User: The target is a transmembrane protein from Planctomycetota.

Target sequence: MPSPVKAMQDLLRDDTRYKLEAYQFIREALQYAHENLDQIGPLGFGPSDDPSSDAPRHLTGQQLCEACRLYAVDQFGYLAQMVLENWGLRQTGDFGELVYNLIRIEQMRKSESDRREDFDNVYDFENAFQPKFELALSDED

Starting minibinder: NEERERRAYIDRLLRQIVALFKEYRELKKRLKASTDPEERARIKASMERVEARIAELAKELEEAMQ

The two are predicted to dock like this:
């Protein structure tokens, strides 16, 4: 039975697209999301729009992508995109690849509602990590 | 070759920058936990040095990517 370290080593050998740091990042972003619900909304459901509440309190793919964006900017500031790209992360779909790789080696729980495609095209990295762009996109203080 | 060496240099710079951001966050955590004025002053000085180092490496990174 492979240890968690062995399972990760095998994953990195079998899928060379992403560095170990990318997997560490996604775990940290999940923790960041749970600690900062006000910025990314309630887990999984938005409390105002879905009162039926699907029991699972987890991030949607879109919410996880937003948590990754906020966390990366929090950790690396204006260098966030360059850091993520150095780890192999170039688009939001890559966050989905990390999640599903971790689910496959049993180091992250999956949700029945999760779809890999929920991570596709959530935002463009070039725009998301550089806050100077259009005034219509900025929140004025 | 030259392109491979440039990519390796960029990778090294980014690894250093990530490590410095981690060090900065550890210092910030220690600052929040400290009540000793002399210790707090030392931690703040260290944070300033780490910030300056990050800025230096960021400049080198920009030059390397040109």
């Amino acid at each position: 039975m492979p240890s968690p370290v062995k399972a990760m080593q095998d994953l990195l050998r079998d899928d060379t697209r992403y560095k170990l740091e990318a997997y560490q990042f996604i775990r940290e972003a999940l923790q960041y999301a749970h600690e900062n619900l006000d910025q990314i909304g309630p887990l999984g459901f938005g409390p105002s729009d879905d009162p039926s509440s699907d029991a699972p309190r987890h991030l949607t793919g879109q919410q996880l992508c937003e948590a990754c964006r906020l966390y990366a900017v929090d950790q690396f500031g204006y260098l966030a995109q360059m850091v993520l790209e150095n780890w192999g992360l170039r688009q939001t779909g890559d966050f989905g690849e990390l999640v599903y790789n971790l689910i496959r080696i049993e180091q992250m729980r999956k949700s029945e509602s999760d779809r890999r495609e929920d991570f596709d095209n959530v935002y463009d990295f070039e725009n998301a990590f550089q806050p100077k762009f259009e005034l219509a996109l900025s929140d004025e203080d | 070759n030259e392109e491979r060496e440039r990519r390796a240099y960029i990778d090294r710079l980014l690894r250093q920058i990530v490590a410095l951001f981690k060090e900065y966050r550890e210092l910030k955590k220690r600052l929040k936990a400290s009540t000793d004025p002399e210790e707090r002053a030392r931690i703040k000085a260290s944070m300033e040095r780490v910030e300056a180092r990050i800025a230096e490496l960021a400049k080198e990174l920009e030059e390397a990517m040109q």

Expert: Every structure and binding outcome discussed here is a computational prediction, not a measurement.

User: What does A58M in the binder do in the first round?

Expert: The variant is predicted to bind much worse. Ala58, on the binder's second helix, rests against target Leu79, and with methionine there is no reliable bound pose. The longer side chain may not fit so close to the target. The starting design remains the current lead.

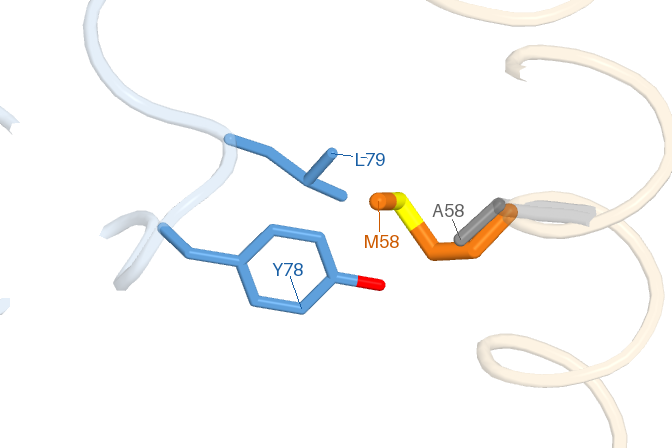
A58M laid onto the earlier pose, with the old side chain gray, the new one orange, and target Tyr78 and Leu79 blue. Here and below, any dashes link polar atoms that lie close in one sampled model; the description keeps to bonds found in a majority of the models.

User: What about I17F, on the first helix?

Expert: The modelled interface deteriorates sharply, so the substitution is dropped. Binder Ile17 also lies against target Leu79, whereas the phenylalanine variant cannot be placed with confidence. Both residues are hydrophobic, which suggests trouble with the ring's bulk or shape.

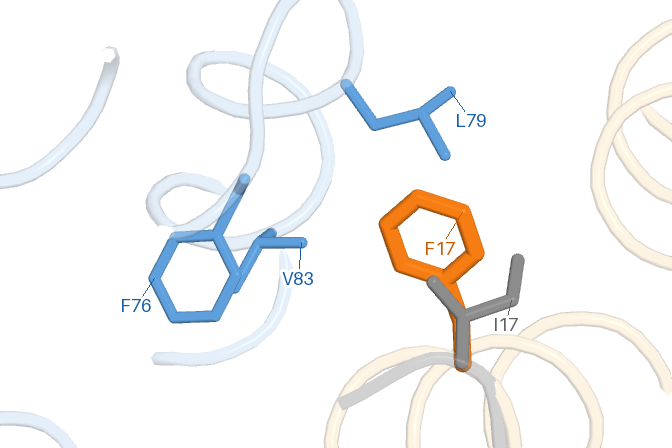
I17F overlaid on the earlier pose, with target Phe76, Leu79 and Val83.

User: And L14R together with R15K?

Expert: The predicted effect is strongly negative, and neither is kept. Binder Leu14 touches target Met82, Val83 and Asn86, while binder Arg15 forms a salt bridge with target Glu21 near the like-charged Lys19. The variant has no dependable pose. Putting a charge into a largely hydrophobic patch is a plausible cause, but the two substitutions are not separated.

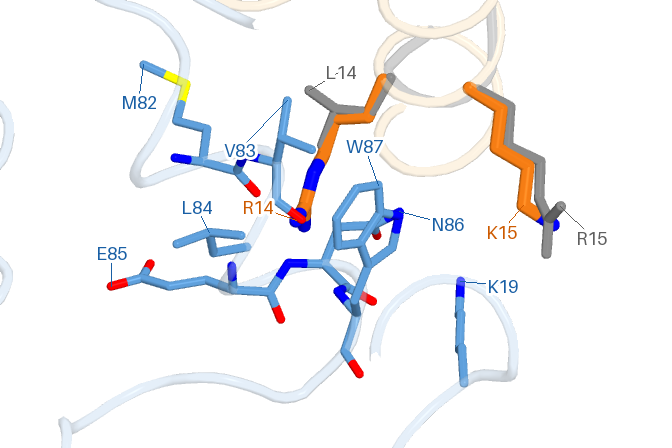
L14R and R15K on the earlier pose, with target residues including Lys19, Met82, Val83 and Asn86.

User: How does D11N fare?

Expert: It is expected to be a weaker binder, so Asp11 stays. This first-helix aspartate makes a salt bridge with target Lys19 and a hydrogen bond to target Asn86. Asparagine is similar in size but neutral, so it cannot form the salt bridge. The pose becomes uncertain, leaving the exact cause open.

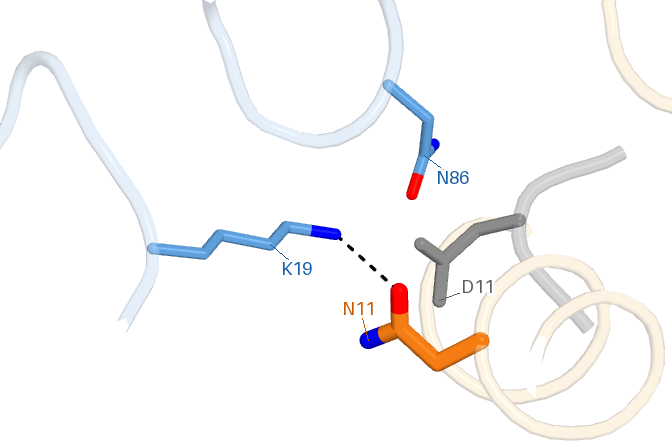
D11N beside target Lys19 and Asn86.

User: What happens with L14V?

Expert: The modelled interface improves greatly, and this becomes the current lead. Leucine touches target Met82, Val83 and Asn86; valine keeps only the latter two. A shorter hydrophobic side chain may let the first helix settle more comfortably against the target, though the contacts alone do not explain so large a gain.

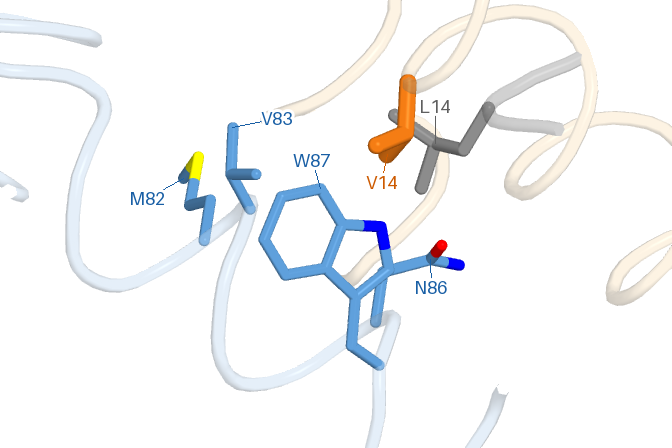
L14V with target Met82, Val83, Asn86 and Trp87.

User: What does adding R4G and L61V do?

Expert: The design is predicted to bind better, and both join Val14 in the current lead. Binder position 4, on the first helix, has no lasting target contact either way. On the second helix, Val61 meets target Met82 as leucine did. Some packing disappears: binder Ala58 leaves target Tyr78, and binder Glu62 and Met65 leave target Met82. The smaller valine may fit better, but neither substitution can be credited alone.

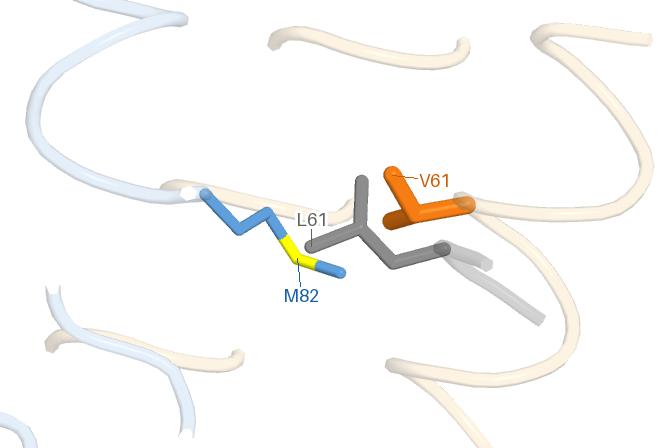
L61V next to target Met82.

User: What does the round with K44H show?

Expert: Predicted binding is essentially unchanged, and the current lead keeps lysine. Neither residue at this second-helix position engages the target consistently, which probably explains the indifference.

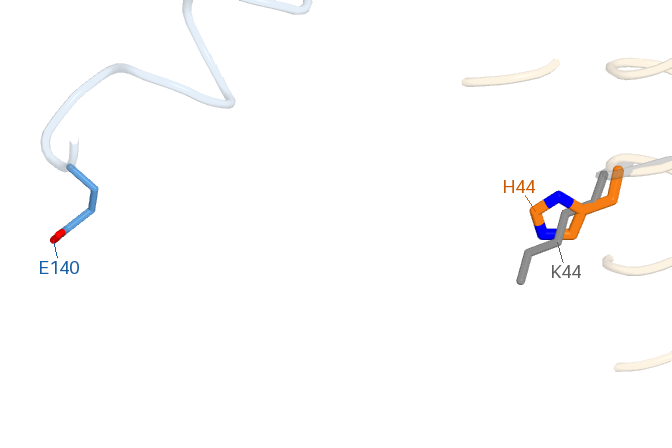
K44H with target Glu140.

User: How about I17R?

Expert: This is expected to be a far weaker binder and is set aside. In the current lead, Ile17 only grazes target Leu79 and Met82, yet arginine leaves no convincing pose. Taken with phenylalanine, this suggests limited room for larger side chains, whether charged or not.

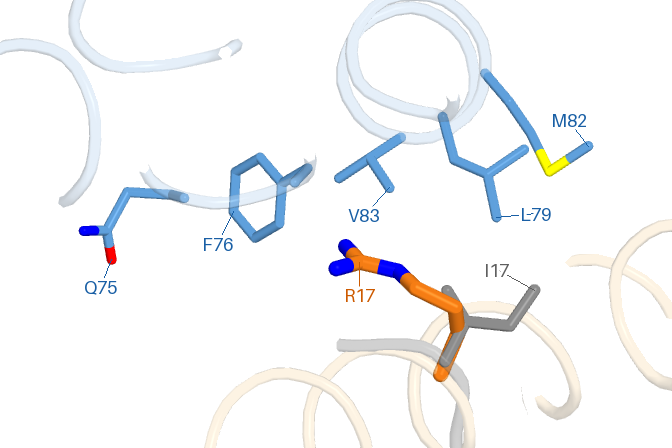
I17R placed on the earlier pose, among target Gln75, Phe76, Leu79, Met82 and Val83.

User: And R12M with R30Q?

Expert: The predicted effect is neutral, and neither is carried forward. Both first-helix positions lack steady contact with the target before and after, so their positive charges appear dispensable for the interface.

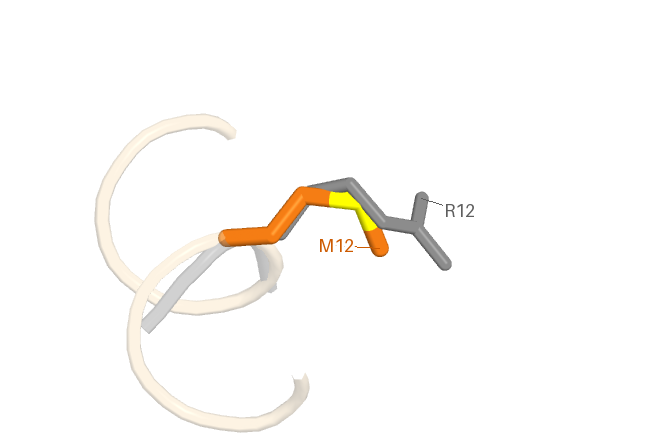
R12M, with no target residue near enough to be drawn.

User: What comes of V18L?

Expert: The modelled interface deteriorates badly, so Val18 stays. This first-helix valine sits against target Phe76 and Val83. Leucine keeps both and also reaches target Trp87, but binder Val14 loses its contact with Val83. The extra carbon may disturb the neighbouring packing, so reaching more of the target need not mean a better fit.

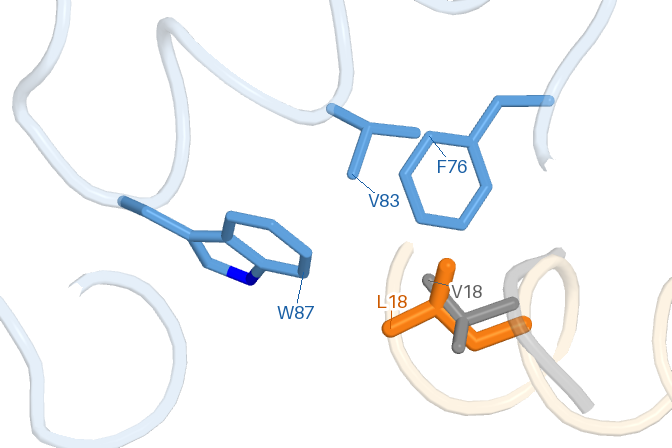
V18L with target Phe76, Val83 and Trp87.

User: What about R25K plus I54K?

Expert: The pair is predicted to bind much worse and is discarded. Binder Arg25, on the first helix, lies against target Gln75 and hydrogen-bonds to both its side chain and backbone. Lysine merely brushes target Asp74 and Gln75. On the second helix, position 54 loses its faint contact with target Tyr78 and Leu79, and the binder shifts. Losing arginine's hydrogen bonds may matter, as may the new charge near hydrophobic residues.

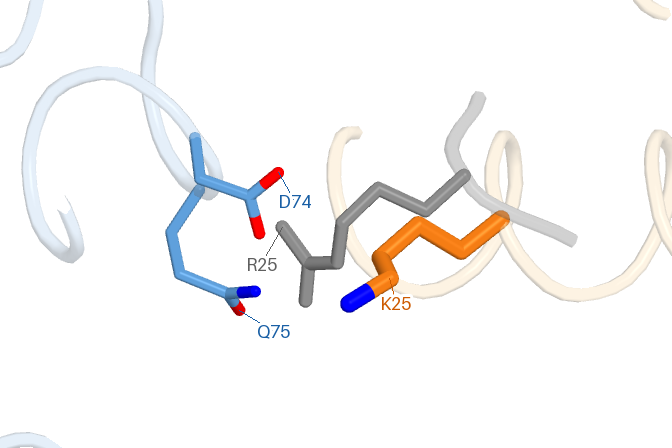
R25K beside target Asp74 and Gln75.

User: How does Y24M compare with the current lead?

Expert: It is expected to bind about equally well, and tyrosine is retained. Binder Tyr24, on the first helix, leans on target Leu137, while methionine finds no steady partner. That contact apparently contributes little.

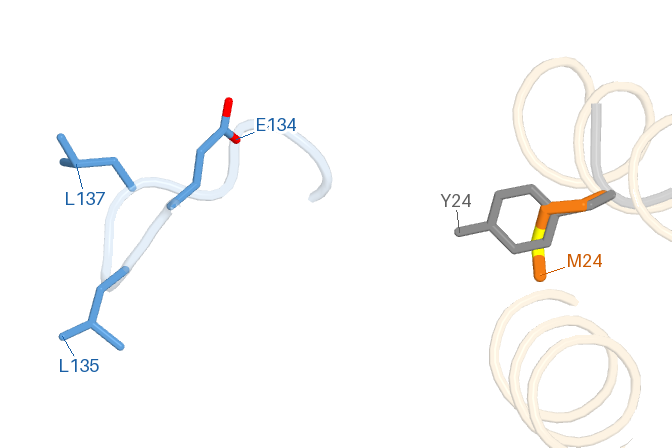
Y24M with target Glu134, Leu135 and Leu137.

User: What does D11S do?

Expert: The modelled interface holds level, and the current lead keeps Asp11. Serine replaces the salt bridge to target Lys19 with a hydrogen bond and preserves the one to target Asn86. A negative charge therefore seems unnecessary in this design. Asparagine's earlier setback may reflect geometry, although it arose in the starting design.

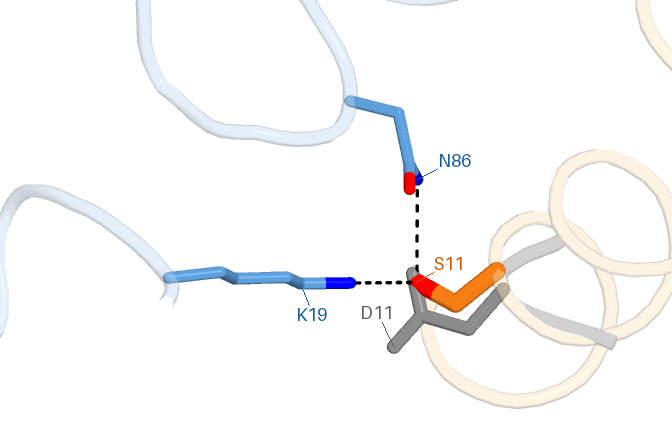
D11S with target Lys19 and Asn86.

User: And R25Q?

Expert: The predicted effect is negative, so arginine stays. Glutamine hydrogen-bonds to the backbone of target Asp74 but gives up the bonds and packing with target Gln75. Arginine's length and its multiple hydrogen-bond donors probably suit this site, which would also fit the round containing R25K.

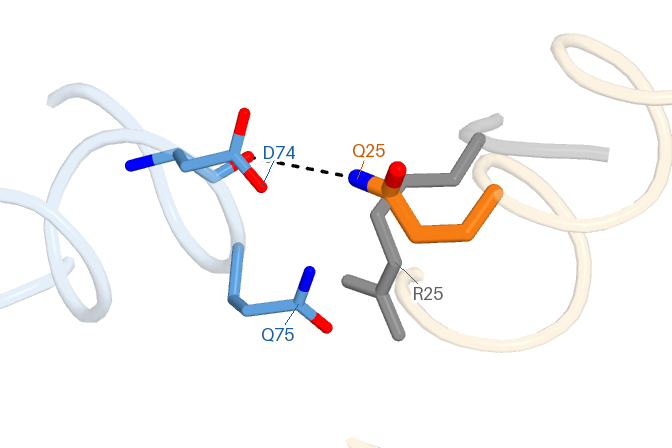
R25Q near target Asp74 and Gln75.

User: What happens with D11Y?

Expert: A much weaker binder is expected, and the current lead stands. Tyrosine lies against target Lys19 and Glu21 and hydrogen-bonds to the latter, but the Lys19 salt bridge and the bond to target Asn86 are gone. The site seems to prefer a short residue that can link Lys19 and Asn86, as aspartate and serine do.

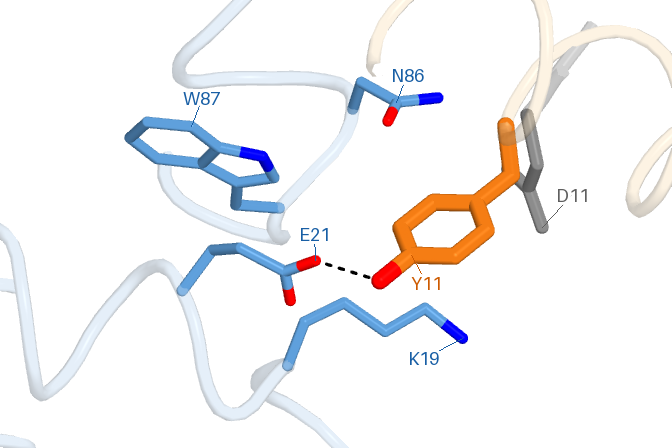
D11Y with target Lys19, Glu21, Asn86 and Trp87.

User: How about D36S and E51R together?

Expert: Predicted binding stays about the same, and neither is adopted. Binder position 36, in the loop, has no regular target contact with either residue. Glu51, on the binder's second helix, only skims target Leu135, and arginine loses that touch at no apparent cost.

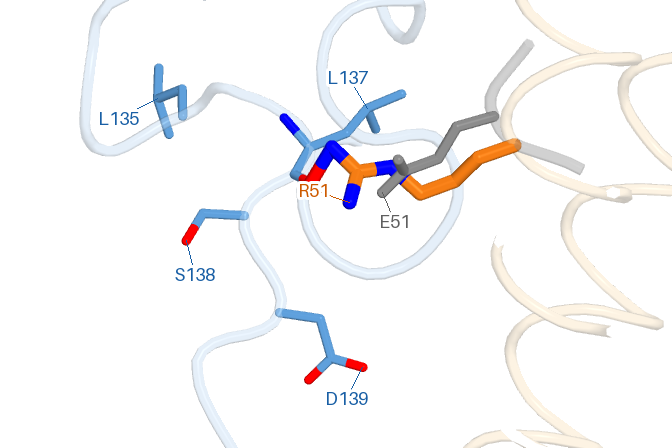
E51R with target Leu135, Leu137, Ser138 and Asp139.

User: What is the result of K44N with A58I?

Expert: The variant is predicted to bind far worse and is not kept. Binder Ala58 normally meets target Leu79 and binder Lys44 has no steady partner; the variant has no trustworthy pose. Crowding at 58 is the likelier cause, given the results for A58M and K44H, but this round does not isolate it.

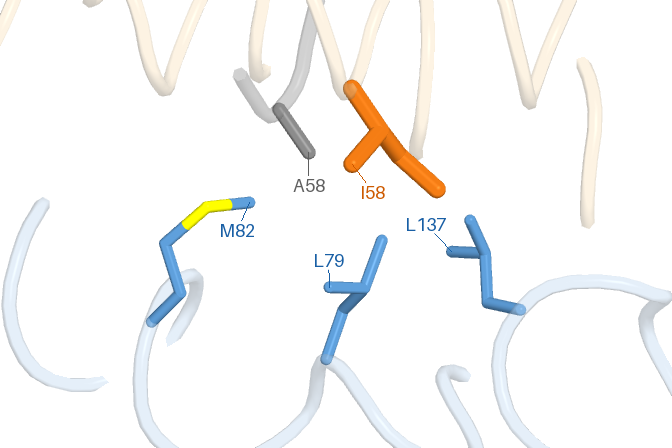
A58I with target Leu79, Met82 and Leu137.

User: And D11E with A58Y?

Expert: The modelled interface deteriorates severely, so both are dropped. Binder Glu11 lies against target Lys19 and keeps the salt bridge, but loses the hydrogen bond to target Asn86. Binder Tyr58 touches target Leu79, as alanine did. The lost bond, the added bulk or both could be responsible.

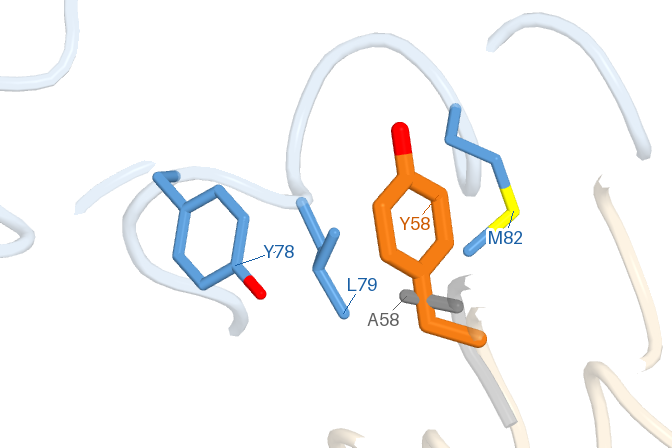
A58Y with target Tyr78, Leu79 and Met82.

User: What do K32R and E51K do?

Expert: There is no appreciable predicted effect, and the current lead is unchanged. On the first helix, Arg32 gains a salt bridge to target Asp141 where lysine had no stable contact. Binder position 51 loses its light touch on target Leu135. The new bridge involves the very end of the target chain, where flexibility may limit its value.

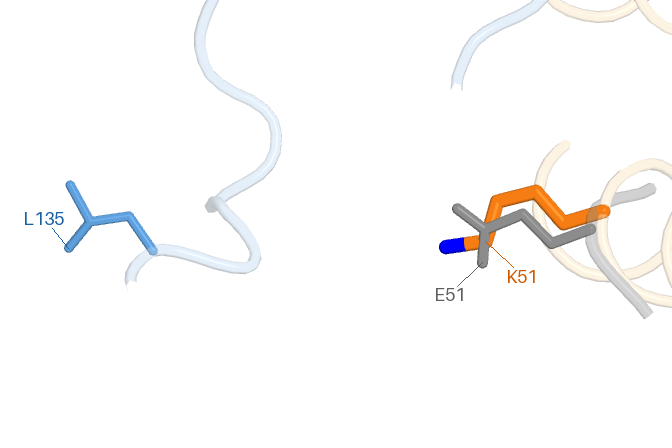
E51K near target Leu135.

User: Which design is best overall?

Expert: It is the one carrying R4G, L14V and L61V, which is predicted to bind far better than the start and has a confidently modelled interface.

Final sequence: NEEGERRAYIDRLVRQIVALFKEYRELKKRLKASTDPEERARIKASMERVEARIAELAKEVEEAMQ

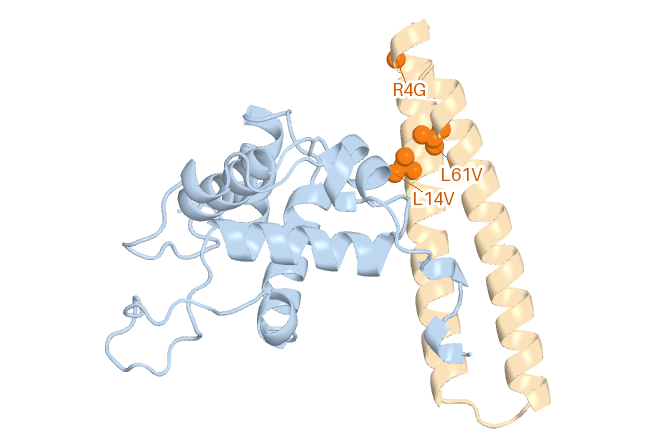
The whole final complex, with the target pale blue, the binder pale orange and the side chains that differ from the start as orange spheres.

User: What does this target want from a binder?

Expert: The predictions favor closely fitted hydrophobic side chains over target Phe76, Leu79, Met82 and Val83. From the binder's first helix, Val14 meets target Val83 and Asn86, Val18 meets Phe76 and Val83, and Phe21, which is never varied, covers Phe76 and Leu79. From the second, Ala58 meets target Leu79 and Val61 meets Met82. Compact residues are favored at 14, 18 and 58, and possibly 61, whose valine arrives together with R4G.

Polar contacts flank this patch. At binder position 11, the predictions favor aspartate or serine, linking target Lys19 and Asn86. At 25, they favor arginine, holding the side chain and backbone of target Gln75. Binder positions 12, 24, 30, 32, 36, 44 and 51 each accept a substitution with little predicted change.

The predictions argue against larger side chains at binder positions 17, 18 and 58, asparagine or tyrosine at 11, and replacing Arg25. They also caution against positive charges at 14 and 54, though that evidence comes only from paired substitutions.